Researcher: The target is aspartate-ammonia lyase from Bacteroidota: MNNTYNLTGNAGEYFVCSELSKLNILPLLTPKNNPLFDIIATNHDGSKHVAIQVKTMGLKNEQGWKLSTGITTRKNNPNLFLALVNLKVNAPNEFYIYQYDDFVNRVNEVYISYIEKPHSRTKEPKKDVKFRWFNFSDFNEDDKSRKNDWSLIINNLI

The starting minibinder is: SKEFTPEEMKEIVIVFTMMIVALAIIIKQHKKGGFFSPPVKKLLKAQIKIIKKWIKKYFKDPNSPDYKRFMAQLDKMEAFIDKN

Backbone model:
Amino acid sequence: MNNTYNLTGNAGEYFVCSELSKLNILPLLTPKNNPLFDIIATNHDGSKHVAIQVKTMGLKNEQGWKLSTGITTRKNNPNLFLALVNLKVNAPNEFYIYQYDDFVNRVNEVYISYIEKPHSRTKEPKKDVKFRWFNFSDFNEDDKSRKNDWSLIINNLI
Amino acid sequence: SKEFTPEEMKEIVIVFTMMIVALAIIIKQHKKGGFFSPPVKKLLKAQIKIIKKWIKKYFKDPNSPDYKRFMAQLDKMEAFIDKN
Repeated sequence: MNNTYNLTGNAGEYFVCSELSKLNILPLLTPKNNPLFDIIATNHDGSKHVAIQVKTMGLKNEQGWKLSTGITTRKNNPNLFLALVNLKVNAPNEFYIYQYDDFVNRVNEVYISYIEKPHSRTKEPKKDVKFRWFNFSDFNEDDKSRKNDWSLIINNLI
Repeated sequence: SKEFTPEEMKEIVIVFTMMIVALAIIIKQHKKGGFFSPPVKKLLKAQIKIIKKWIKKYFKDPNSPDYKRFMAQLDKMEAFIDKN
């Protein structure tokens, strides 16, 4: 139904790979049927690796990332990372890098804060929804500091 | 459905342009000492093949200028990989 959305996600994966390549990290895109991560990346001598899941904003969306509820569940894998990608036309792309479980915690914090406050207009309780968001309006100072900071991935490949 | 509005087709063209740019960067960065290793050649050519498959899925008319441009860019990349 929304092949344009899937194509934008694929572009985000390629741009994460291009940034890793600039850092002398070898990225490998996984087959599309891998439900756990999109990229395996290795250091120069192949002695270490990380796995990366990529979440890309739609090109017309300027608010943030719409996410499935799968992002609410920890993976307990310190070698799994998440890259948020904001693809920009005529400007540098933006990337925000997290250890996967740290991102799970942040999304859950944002959702708990949302669900626990009544609707401002109607005062009715919020209903549980089958999706998550992580918007720029949800960013704290730590989130902002992650912009284009690949050090988490680099440090795991030393 | 395979039918896209003009706005959707414009977005599709932008996205393929971006993918090809990203792939060109990846190819450039992995040419070490003037050559690609055989496993790297295989992986890069597989990505080209995948993108060509997606282009054929999204464009019904292979005579469109964008289709021709994308295919020519990918053919040039493949030839570059084969030579090095």

Modeller: Every structure and every shift in binding here is a computed prediction, not a measurement.

Researcher: In the binder's second helix, Ile51 rests against target Tyr14. What does Ile51→Val do?

Modeller: The candidate ranks about level with the start, so the change is not kept. Valine still reaches Tyr14, suggesting that isoleucine's extra carbon adds little.

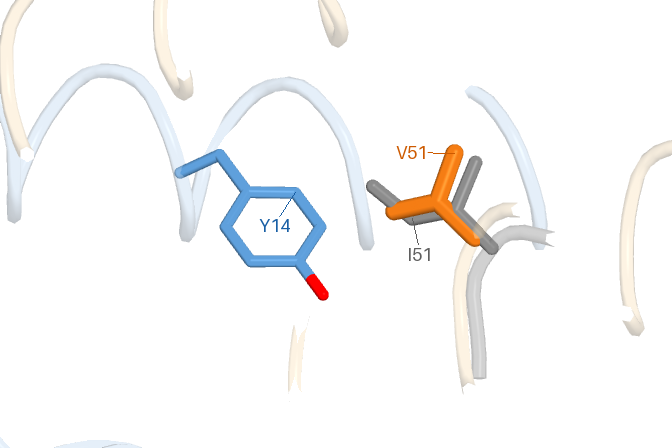
Binder Ile51→Val beside target Tyr14, with the old side chain gray, the new one orange and target residues blue. Each close-up shows one of several predicted models, with close polar atoms joined by dashes; the text goes by what most predictions agree on, which may be fewer bonds.

Researcher: And Val15→Gln, in the first helix? The valine touches target Leu7 and Leu59.

Modeller: The modelled interaction gets weaker. Glutamine retains both contacts and hydrogen-bonds to target Thr8, while binder Glu11 trades target Leu59 for a salt bridge with Lys60. Those gains may not repay the cost of placing a polar amide between leucines.

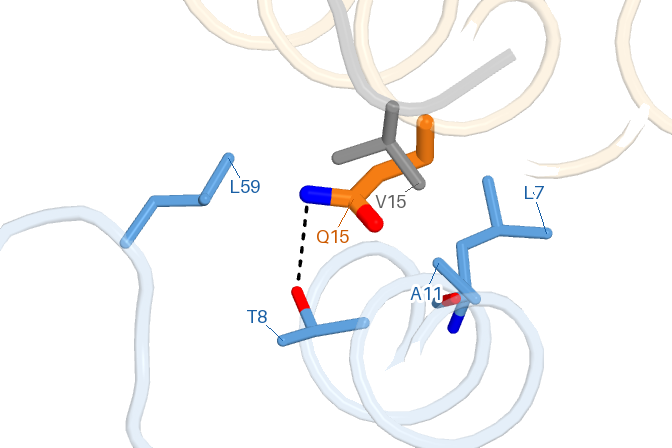
Val15→Gln with target Leu7, Thr8, Ala11 and Leu59.

Researcher: Next door, binder Phe16 also leans on target Leu7. How does Phe16→Ile fare?

Modeller: It ranks lower. Isoleucine makes no lasting contact with the target, and binder Met19 loses target Asn10, although binder Trp54 picks up Leu7. The shorter, branched side chain probably cannot span the gap that the ring fills.

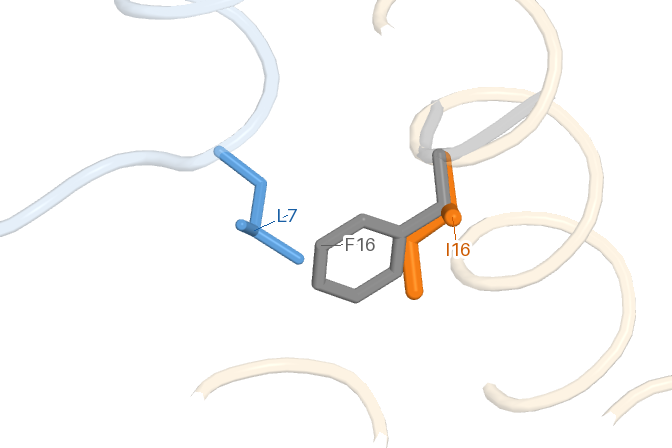
Phe16→Ile with target Leu7.

Researcher: What about Phe4→His, in a binder loop where the ring meets target Asn3?

Modeller: Predicted affinity is essentially unchanged, and phenylalanine stays. Histidine also lies against Asn3, so either flat ring seems adequate.

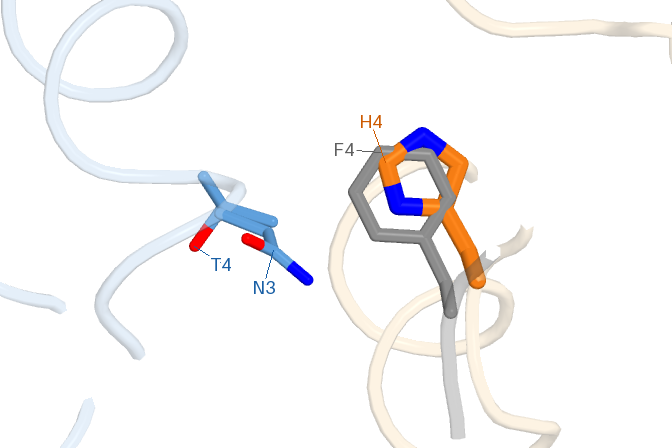
Phe4→His with target Asn3 and Thr4.

Researcher: Ile26, in the binder's first helix, sits against target Cys17 and Ser18. What happens with Ile26→Lys?

Modeller: Predicted affinity decreases sharply. The binder can no longer be placed reliably, so there are no new contacts to read. A likely cause is burial of lysine's charge against the target helix without an acidic partner.

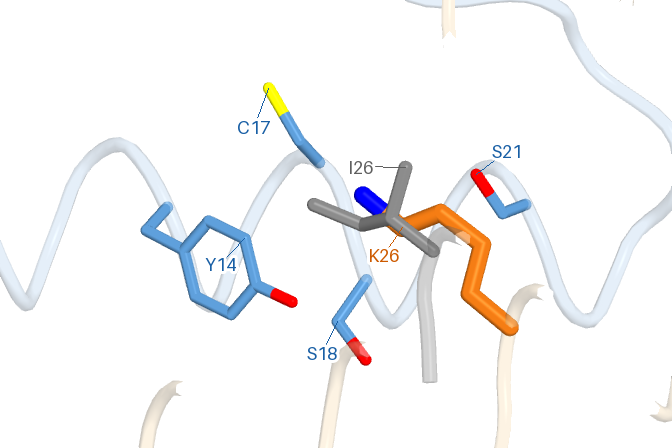
Ile26→Lys with target Tyr14, Cys17, Ser18 and Ser21.

Researcher: A turn earlier, binder Ala22 nestles against target Tyr14 and Phe15. What does Ala22→Arg give?

Modeller: It ranks far lower, again without a trustworthy bound arrangement. Alanine's small methyl presumably lets the helices approach closely, leaving no room for a long, charged arginine.

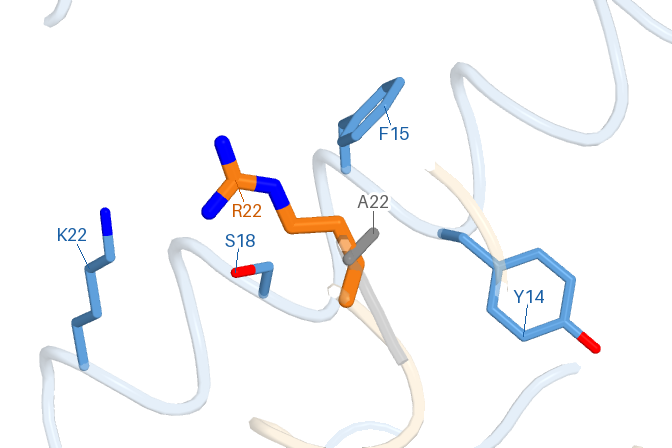
Ala22→Arg with target Tyr14, Phe15, Ser18 and Lys22.

Researcher: On the same helix, how about Ile25→Leu? The isoleucine contacts target Ser18 and Lys22.

Modeller: This is predicted to destabilize the complex, so the start remains the running best. Leucine only grazes Ser18, and binder His30 and Lys32 lose their hydrogen bonds to target Ser21 and Asn24, though binder Ile26 and Phe35 gain contacts. The two side chains are isomers, so the position of the branch probably determines the fit.

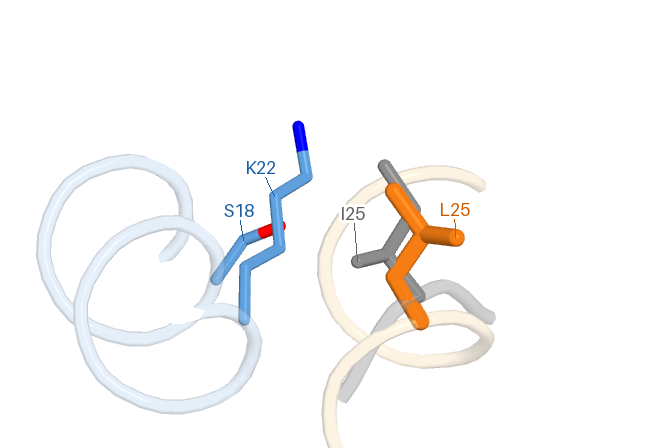
Ile25→Leu with target Ser18 and Lys22.

Researcher: Binder Gly33, at the end of the first helix, has no consistent target contact. What comes of Gly33→Gln?

Modeller: The modelled interaction gets stronger, and this becomes the running best. Glutamine lies against target Asn24 and hydrogen-bonds to the backbone of Ser21 and Asn24. Binder Phe35 gains target Asn24 and Leu26, and binder Ile26 gains target Tyr14. The His30 and Lys32 hydrogen bonds disappear here too, but the new amide plausibly takes over their anchoring role.

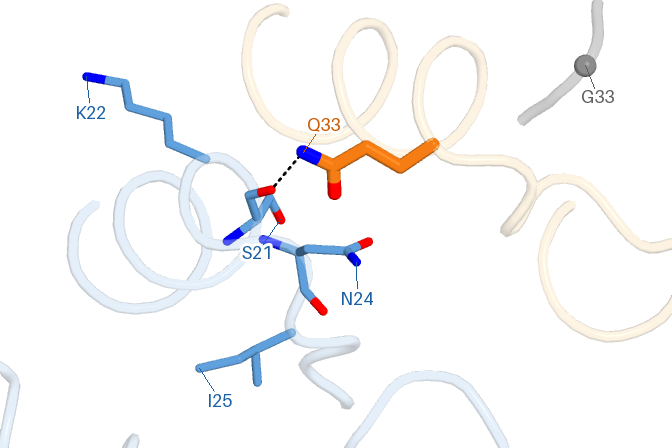
Gly33→Gln, with the old binder overlaid on the new pose, near target Ser21, Lys22, Asn24 and Ile25.

Researcher: With Gln33 in place, what does Glu11→Lys do? This first-helix glutamate touches target Thr4 and Leu59.

Modeller: The candidate ranks far below the running best. Lysine merely brushes Leu59, and binder Phe4, Ile12 and Ile26 lose target Asn3, Thr4 and Tyr14, respectively. Target Lys60 is nearby, so repulsion between positive charges is a reasonable explanation.

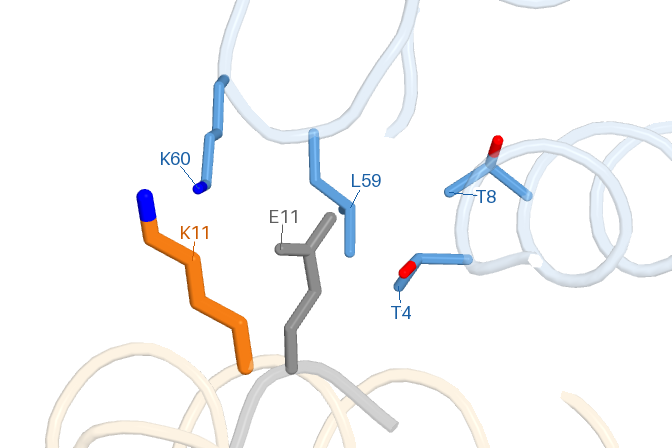
Glu11→Lys with target Thr4, Thr8, Leu59 and Lys60.

Researcher: Back at binder Val15, between target Leu7 and Leu59, what about Val15→Phe?

Modeller: Predicted affinity holds about steady, so valine stays. The ring adds target Thr8 and Leu87, and binder Glu11 again swaps Leu59 for Lys60, but binder Met19 loses target Leu7 and binder Ile26 loses target Tyr14. Gains and losses may cancel. The site seems to tolerate nonpolar bulk better than a polar amide.

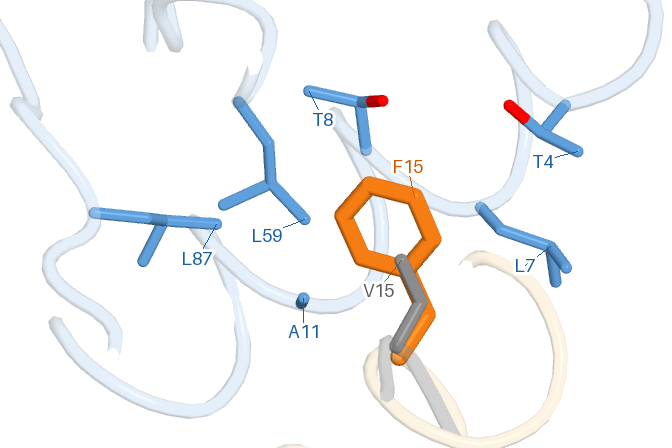
Val15→Phe with target Thr4, Leu7, Thr8, Ala11, Leu59 and Leu87.

Researcher: Leu43, in the binder's second helix, only skims target Leu28. And Leu43→Met?

Modeller: The ranking hardly moves, and the change is dropped. Flexible methionine settles more fully against Leu28, but that contact apparently contributes little.

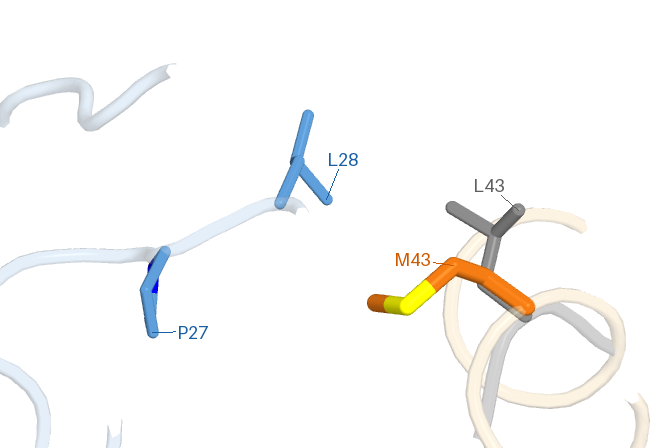
Leu43→Met with target Pro27 and Leu28.

Researcher: What does Glu11→Gln do at the binder position facing target Thr4 and Leu59?

Modeller: Predicted affinity decreases, so glutamate stays. Glutamine leaves both residues and rests against target Lys60. With the neutral amide worse and lysine far worse, negative charge appears to matter here.

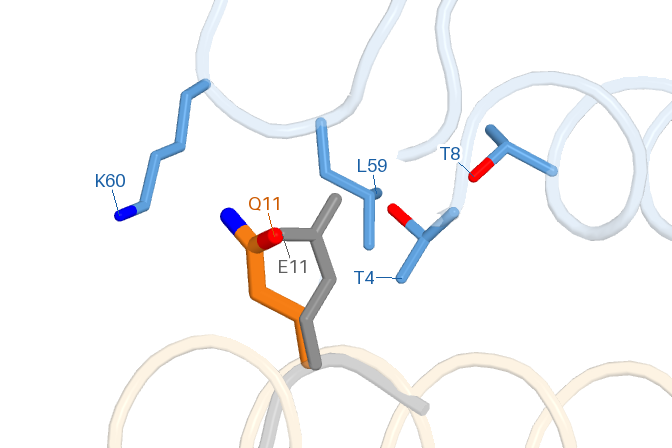
Glu11→Gln with target Thr4, Thr8, Leu59 and Lys60.

Researcher: Tyr58, in the binder's second helix, contacts target Leu7. How does Tyr58→Phe compare?

Modeller: It weakens the modelled interaction and is not kept. Phenylalanine retains Leu7 and adds target Asn3, while binder Met18 gains target Leu59 and Val89. These contacts do not explain why removing the hydroxyl hurts.

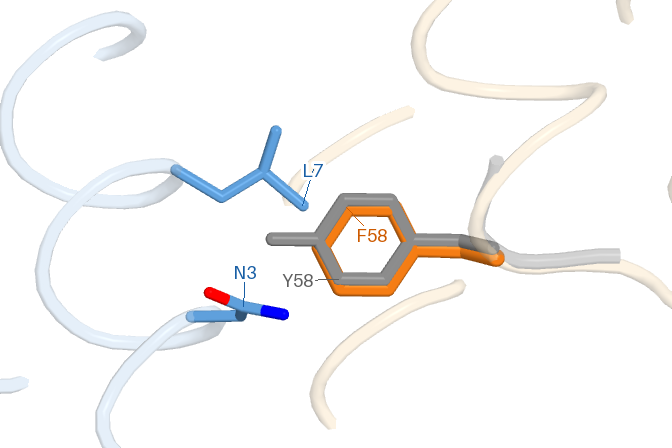
Tyr58→Phe with target Asn3 and Leu7.

Researcher: Met19, in the binder's first helix, stretches across target Leu7, Asn10, Ala11 and Tyr14. What follows from Met19→Ile?

Modeller: It is predicted to stabilize the complex and joins Gln33 in the running best. Isoleucine gives up Asn10 but keeps the rest, and binder Met18 gains target Leu59 and Val89. Those same gains accompany Tyr58→Phe, so they are unlikely to be the whole story. A compact, less flexible side chain may fit this nonpolar patch while giving up less freedom of motion.

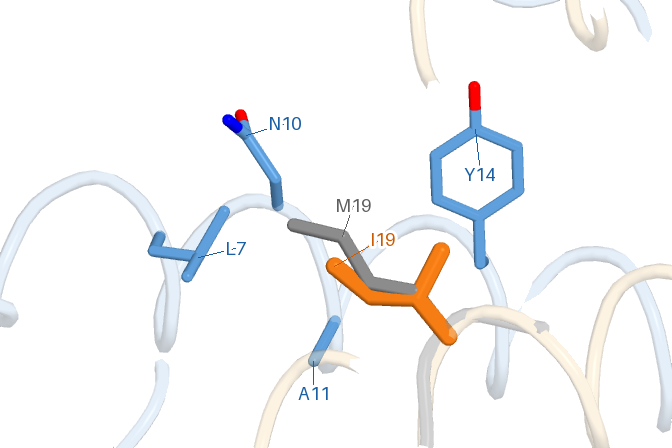
Met19→Ile with target Leu7, Asn10, Ala11 and Tyr14.

Researcher: Further along that helix, His30 touches target Leu26 and Pro27 and, in the running best, again hydrogen-bonds to target Ser21. What about His30→Leu?

Modeller: Predicted affinity increases, and the change is kept. Leucine cannot form that hydrogen bond but fits against Ser21, Leu26 and Pro27. This largely nonpolar surface probably gains more from hydrophobic cover than from a bond that comes and goes between candidates.

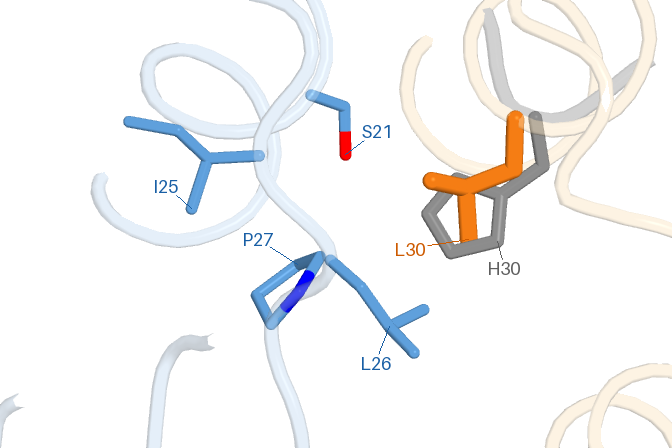
His30→Leu with target Ser21, Ile25, Leu26 and Pro27.

Researcher: Which design is best overall?

Modeller: The one combining Met19→Ile, His30→Leu and Gly33→Gln ranks far above the start, with a confidently predicted interface. Its sequence is: SKEFTPEEMKEIVIVFTMIIVALAIIIKQLKKQGFFSPPVKKLLKAQIKIIKKWIKKYFKDPNSPDYKRFMAQLDKMEAFIDKN

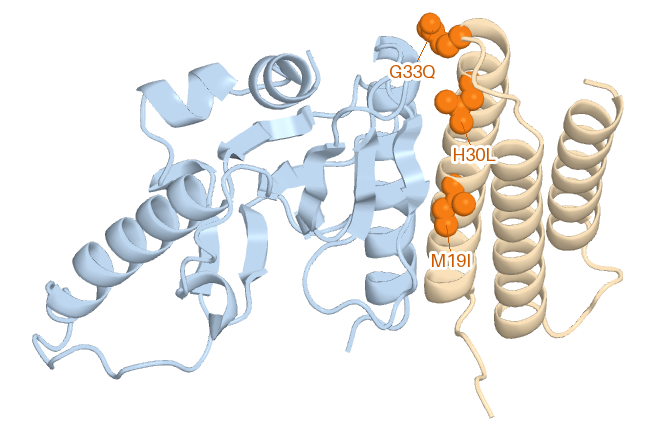
The final complex, with the target pale blue, the binder pale orange and the changed side chains Ile19, Leu30 and Gln33 as orange spheres.

Researcher: What does this target want from a binder?

Modeller: The predictions favor a closely fitted, nonpolar face along the target's helical stretch from Leu7 to Lys22. On the binder, that means a ring at Phe16, a small side chain at Ala22, and isoleucine at positions 19, 25 and 26. Binder Met18 covers target Phe15 and nearby loops, while binder Gln47 and Trp54 meet target Tyr14, though no candidate tests those positions.

Around that core, they favor an acidic binder Glu11 near target Lys60, a hydrophobic Leu30 against target Leu26 and Pro27, and a glutamine at 33 reaching the target's Asn24 loop. Binder positions 4, 43 and 51 tolerate the similar replacements tried, and 15 accepts valine or phenylalanine.

The predictions argue most strongly against long, positive side chains at binder positions 11, 22 and 26. They also disfavor glutamine at 11 or 15, isoleucine at 16, leucine at 25, and removing the hydroxyl from Tyr58.